# Nanobody variants against a DUF35 domain-containing protein

The target was a DUF35 domain-containing protein from Pseudomonadota.

Target sequence: MPGVEKGPGPDAVFAAKLAEGTFEIQKCGGCGTHVFHPRVICPACGGADLGWVTPTGRGTVYARTVVRRKPERGGDYNVVLVDLEEGVRMMSRIDGIAHDRIVAGLKVTASVGEGAEGEPAVVFLPEGGAQ

Starting nanobody sequence: EVQLLESGGGEVQPGGSLRLSCAASGFTVSFYMMSWYRQAPGKQREWVSTITRSGVTVYAESVKGRFTISRDNAKNTLYLQMSSLRAEDTAVYYCAKKTPRPVTRGKPHDLYWGQGTLVTVKP

Every structure and every verdict on binding here came from prediction, and none was measured.

## T52R

We begin in the binder's CDR2, with T52R. The threonine lay against target E114 and P120 and hydrogen-bonded to the backbone of G118. This variant ranked far worse than the starting sequence. It could not be placed reliably on the target, perhaps because a long, charged arginine did not fit where the compact threonine had sat.

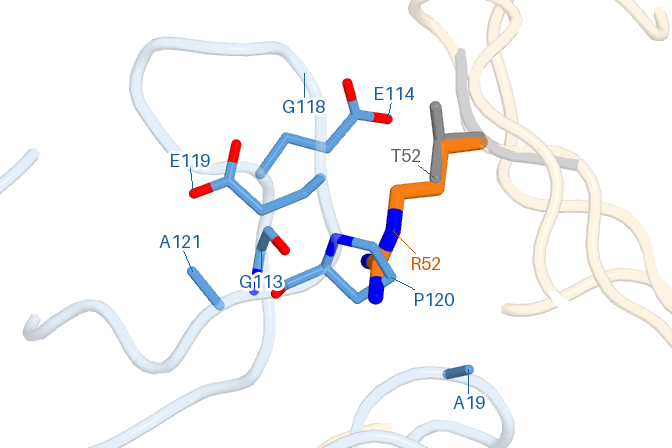
T52R overlaid on the parent's pose near target E114, G118 and P120, with the old side chain gray, the new one orange and target residues blue. These views use one predicted model apiece and draw its polar contacts as dashes; the text counts only contacts that most of the models share.

## T52S/R101N

Next, T52S trimmed that same threonine, while R101N replaced a CDR3 arginine whose backbone hydrogen-bonded to target S111. The pair was predicted to be strongly deleterious, and no dependable complex emerged. Serine keeps a hydroxyl but lacks threonine's methyl group, so lost packing may have mattered, although R101N could have shared the blame.

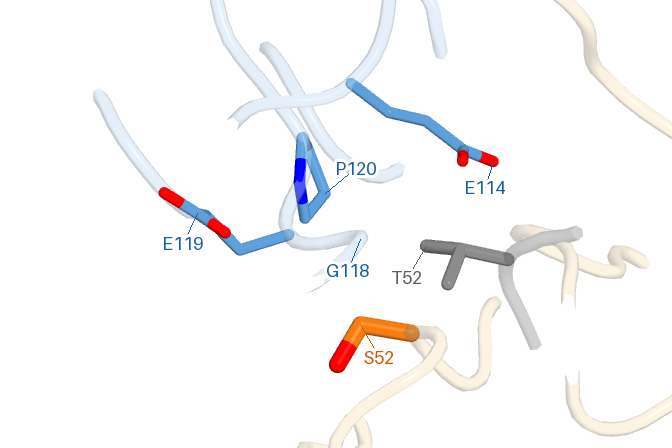
T52S beside target E114, G118 and P120.

## T50V/K98G

T50V/K98G changed binder residues in CDR2 and CDR3 that each hydrogen-bonded to the backbone of target A19, with T50 also resting against it. The variant ranked far below the parent sequence, and its position on the target was uncertain. Neither valine nor glycine has a side chain that can hydrogen-bond, which offered one possible explanation.

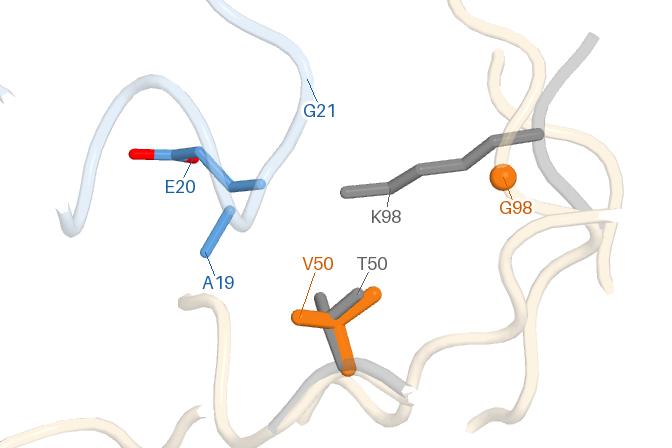
T50V and K98G overlaid on the parent's pose near target A19, E20 and G21.

## S54D

Back in CDR2, S54D replaced a serine that hydrogen-bonded to target E114 through its backbone and its hydroxyl. The mutation was predicted to be highly deleterious. There was no trustworthy pose to inspect, but an aspartate would probably have been repelled by E114 and the nearby target glutamates E117 and E119.

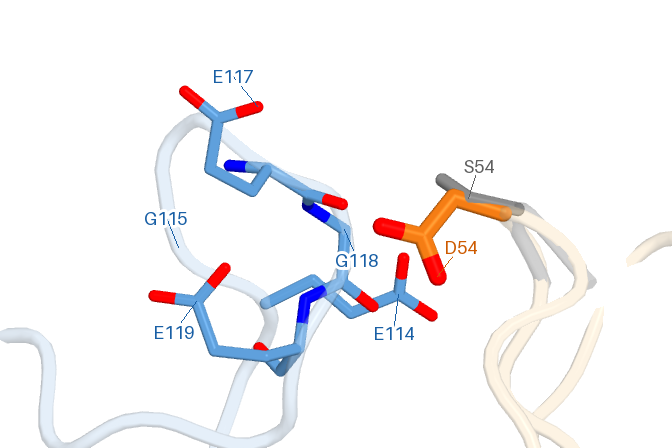
S54D overlaid on the parent's pose near target E114, E117 and E119.

## R53P

One residue earlier, R53P removed an arginine that packed against target E114, formed a salt bridge with it and hydrogen-bonded to it through the backbone. This variant ranked worse, with no settled binding mode. Proline has neither a positive charge nor a backbone NH, so it presumably could not hold the glutamate in the same way.

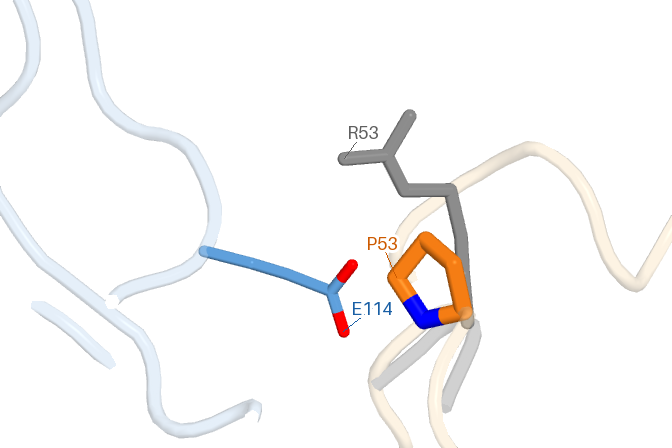
R53P beside target E114.

## R53Y/S54G

What about changing these neighbors together? R53Y/S54G replaced the binder arginine and serine that gripped target E114. The result ranked far worse than the parent sequence and gave no reliable complex. Losing the charge and the serine hydroxyl may have loosened that grip, and glycine may have made the loop more flexible, but the effects could not be separated.

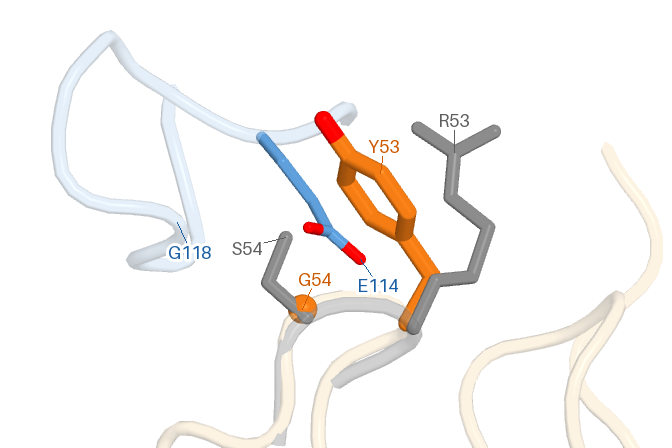
R53Y and S54G overlaid on the parent's pose near target E114 and G118.

## R53E

R53E reversed the charge of the binder residue that formed the salt bridge with target E114. It was predicted to be strongly deleterious. No convincing pose was found, and the simplest reading was that an attraction between opposite charges had become a repulsion between acids.

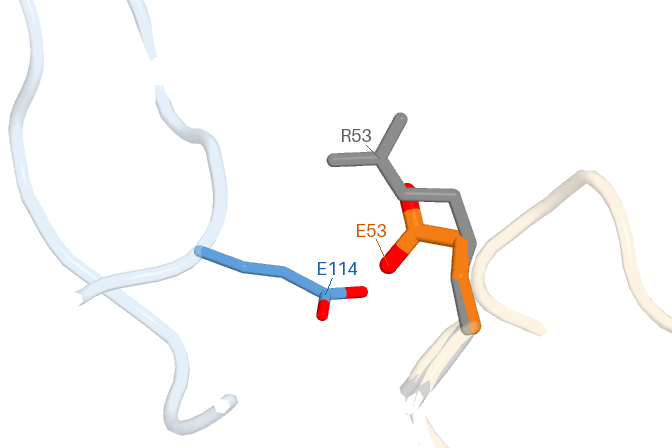
R53E overlaid on the parent's pose beside target E114.

## T52Y

With T52Y, an aromatic ring replaced the binder threonine tucked against target E114, G118 and P120. The variant ranked below the parent sequence, and its placement was doubtful. Arginine and tyrosine had now each fared poorly here as single mutations, which suggested limited room for a large side chain.

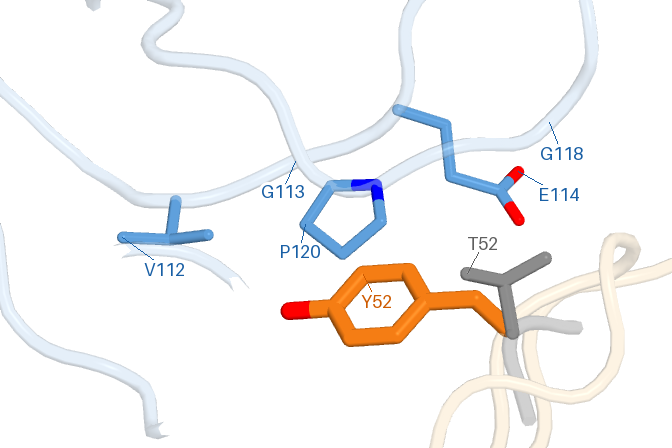
T52Y among target G113, E114, G118 and P120.

## M33W

Turning to CDR1, M33W replaced a methionine that packed only against target G113. This mutation was predicted to be strongly beneficial, and the variant became the parent sequence.

The tryptophan spread across target A19, V112, G113, E114 and P120, and hydrogen-bonded to E114. Glycine has no side chain, so G113 probably left space for the broad indole, whose NH could also serve the adjacent glutamate. The gain came even though binder Y37 lost its hydrogen bond to the backbone of target E20, and binder R53 its packing against E114.

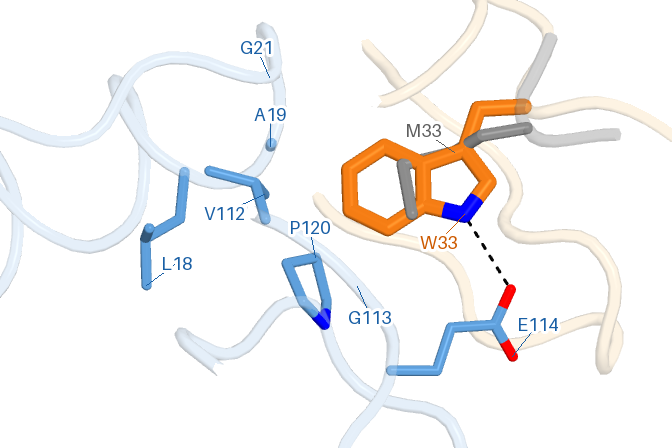
M33W among target A19, V112, G113, E114 and P120.

## P102A

P102A changed a CDR3 proline that, in the new parent sequence, only grazed target A110 and S111. It was predicted to be neutral and was not kept. The alanine made similarly faint contact with those residues and with target T109, so the proline ring seemed to contribute little in this setting.

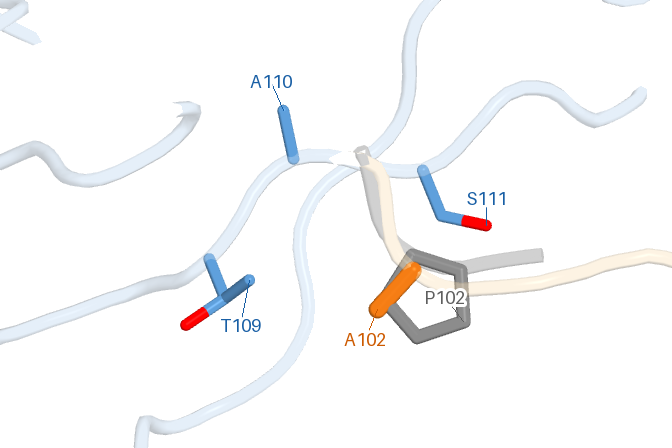
P102A near target T109, A110 and S111.

## S54R/K98N

S54R/K98N revisited the binder serine that hydrogen-bonded to target E114, along with the lysine that now leaned on target E20 and hydrogen-bonded to its backbone. The variant ranked better, and both mutations were carried forward.

Binder R54 kept the backbone hydrogen bond to target E114, formed a salt bridge with it, hydrogen-bonded to the backbone of G115 and packed against G118. Binder N98 preserved the bond to E20 without the packing. Elsewhere in the binder, R53 regained its packing against E114, and H109 bonded to the E20 backbone. A positive charge plausibly suited this acidic target loop, though neither mutation was tested alone.

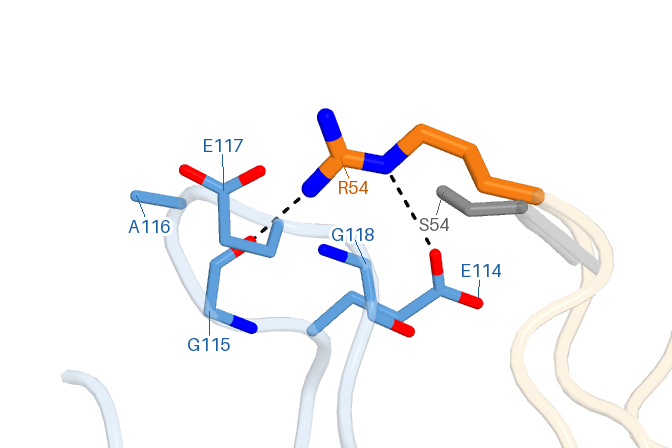
S54R beside target E114, G115 and G118.

## T50L/T52R

T50L/T52R enlarged the CDR2 threonines that hydrogen-bonded to the target backbone at A19 and G118, respectively. The combination ranked far worse than the parent sequence, leaving no credible pose. That agreed with the earlier result for T52R and again suggested crowding, while the effect of the leucine remained unknown.

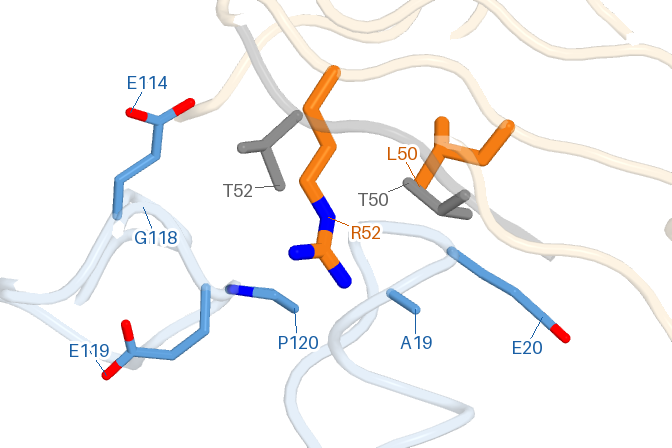
T50L and T52R near target A19, E114, G118 and P120.

## R101K

R101K exchanged one basic residue for another in CDR3, where the arginine now only brushed target S111 and V112. The variant ranked about level with the parent sequence, which stayed in place. Lysine made only glancing contact with S111, consistent with a side chain that did little at the interface.

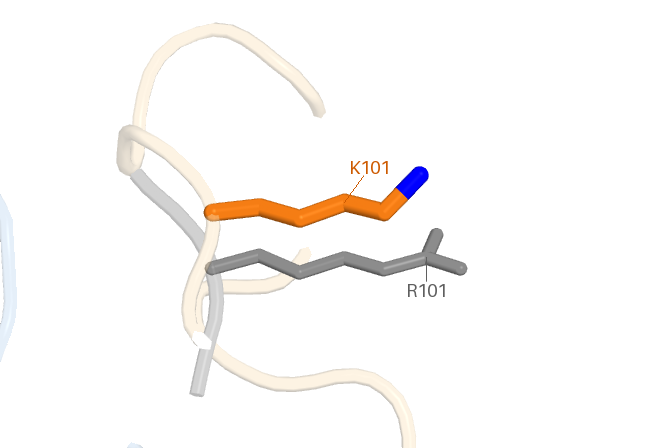
R101K, with no target residue close enough to be drawn.

## R101K/P108L

The same lysine then appeared with P108L, which replaced a CDR3 proline that scarcely reached target T22. This pair was predicted to be beneficial and became part of the parent sequence.

Binder L108 nestled against target G21, T22, F23, S111 and V112 and made a backbone-to-backbone hydrogen bond with G21, while the backbone of binder K101 bonded to S111. Because R101K alone had been neutral, the leucine probably supplied the gain by filling a partly hydrophobic patch.

Other contacts shifted too. Binder Y37 recovered its bond to the target E20 backbone as N98 lost its own. Binder E61 and P102 gained packing against target P8 and L125, respectively, whereas binder W33 and T104 lost theirs against target A19 and G57.

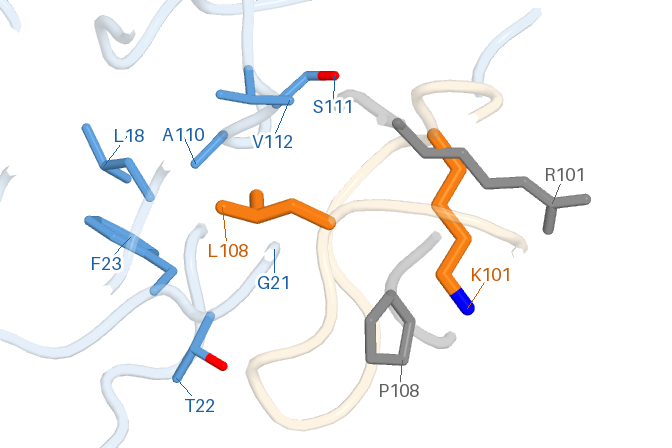
R101K and P108L near target G21, F23, S111 and V112, with the previous binder overlaid on the new pose.

## T50F/L108Q

T50F/L108Q replaced the binder threonine bonded to target A19 and the leucine lying between target F23 and V112. It ranked far worse, and no reliable arrangement was predicted. Phenylalanine added bulk without a hydroxyl, and glutamine brought a polar amide to a partly hydrophobic patch, so either could have been responsible.

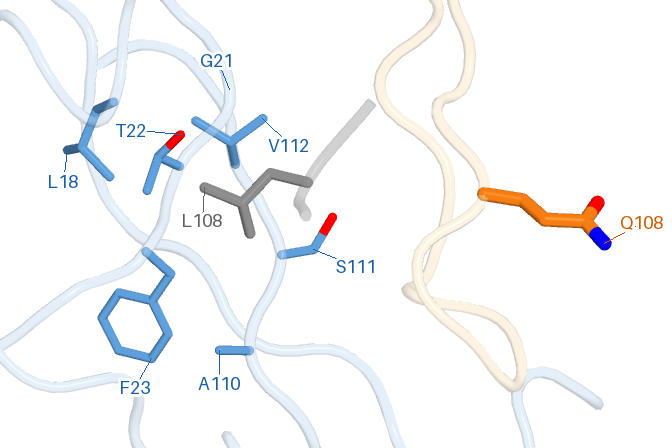
L108Q overlaid on the parent's pose near target G21, F23 and V112.

## W33L/L108S

W33L/L108S shrank both the binder tryptophan over target G113 and the leucine beside target F23. The prediction was strongly deleterious.

Binder L33 merely skimmed target G21 and E114, and S108 hydrogen-bonded to the backbone of target G21 and F23 without the leucine's packing. Among other shifts, binder Y37 and K101 lost their hydrogen bonds, while N98 regained its bond to target E20. The new polar contacts apparently could not make up for the lost packing, though the cost could not be assigned to either mutation.

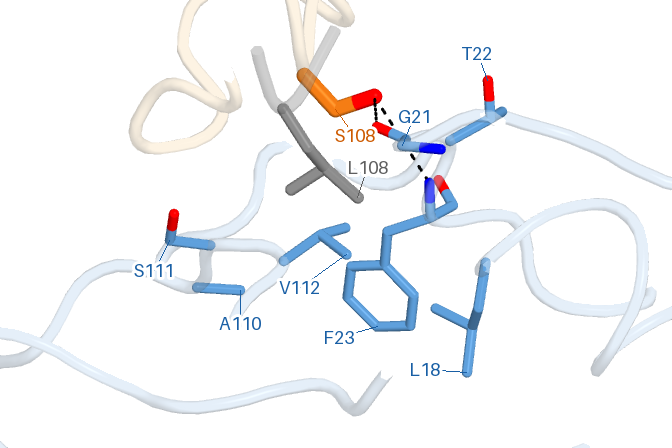
L108S near target G21, T22, F23 and V112.

## W33Y/V103L

W33Y/V103L replaced the binder tryptophan that hydrogen-bonded to target E114, and a CDR3 valine that touched target F23, G57 and A110 and paired with the A110 backbone. This variant ranked far below the parent sequence.

The tyrosine still packed against target V112, E114 and P120, but traded packing on G113 and the bond to E114 for a hydrogen bond to the G113 backbone. The leucine kept the valine's contacts and added target P55, while binder R54 lost its bond to target G115. The smaller ring may have mattered, but these modest changes did not readily explain so large a drop.

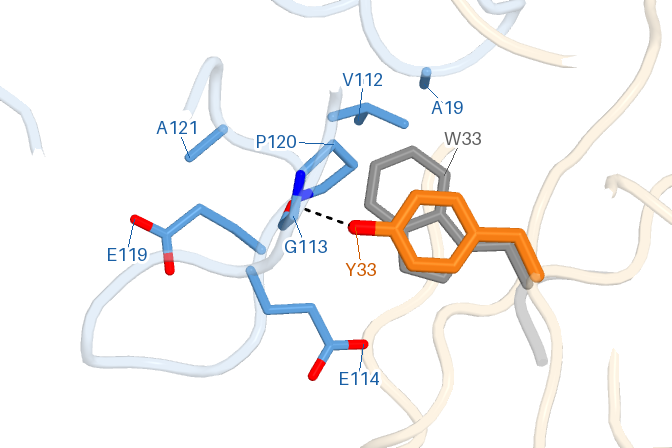
W33Y among target V112, G113, E114 and P120.

## P100V

P100V changed a CDR3 proline in only slight contact with target S111 and V112. It was predicted to be highly deleterious.

The valine packed against V112, but binder K101 lost its backbone bond to S111, and binder E61 its contact with target P8. Binder Y37 rearranged against target E20, and W33 regained target A19. Proline restricts the backbone, so its role may have been to hold CDR3 in shape.

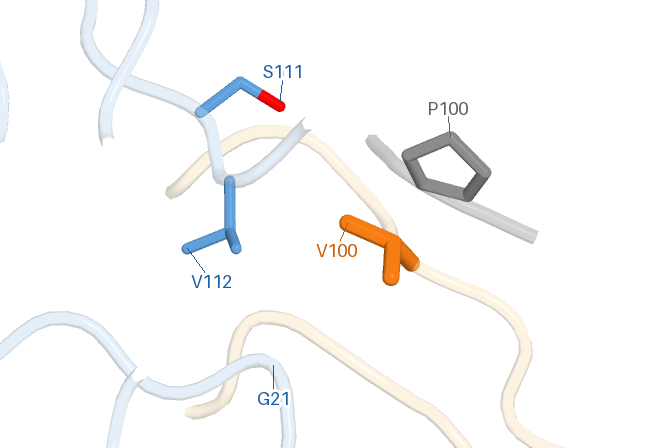
P100V near target G21, S111 and V112.

## The resulting design and what the target wants

The best design overall carried M33W/S54R/K98N/R101K/P108L. It ranked far better than the starting sequence, and its interface was predicted with confidence.

Final nanobody sequence: EVQLLESGGGEVQPGGSLRLSCAASGFTVSFYWMSWYRQAPGKQREWVSTITRRGVTVYAESVKGRFTISRDNAKNTLYLQMSSLRAEDTAVYYCAKNTPKPVTRGKLHDLYWGQGTLVTVKP

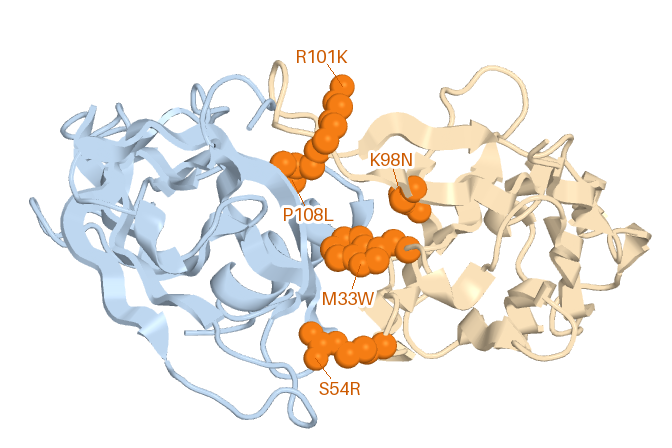
The whole final complex, with the target pale blue, the binder pale orange and side chains that differ from the start as orange spheres.

So what did the predictions favor? Much of the interface converged on target E114. The preferred binder had tryptophan at 33, covering target G113 and bonding to the glutamate, and arginines at 53 and 54 facing the acidic loop, although R54 was only assessed together with N98. Compact threonines at binder positions 50 and 52 bonded to the target backbone, while binder W47 and V58, never varied, packed around target A19.

In CDR3, the predictions favored a hydrophobic leucine at 108, against target F23 and V112, and a proline at 100, probably for loop shape. Binder V103 paired with the backbone of target A110, and positions 101 and 102 tolerated lysine and alanine, respectively.

They disfavored acids at binder positions 53 and 54, proline at 53, bulky residues at 52 and valine at 100. Every variant that gave up T50, W33 or L108 also ranked far worse, though always with a second mutation present, so the cautious choice for predicted binding would be to keep them.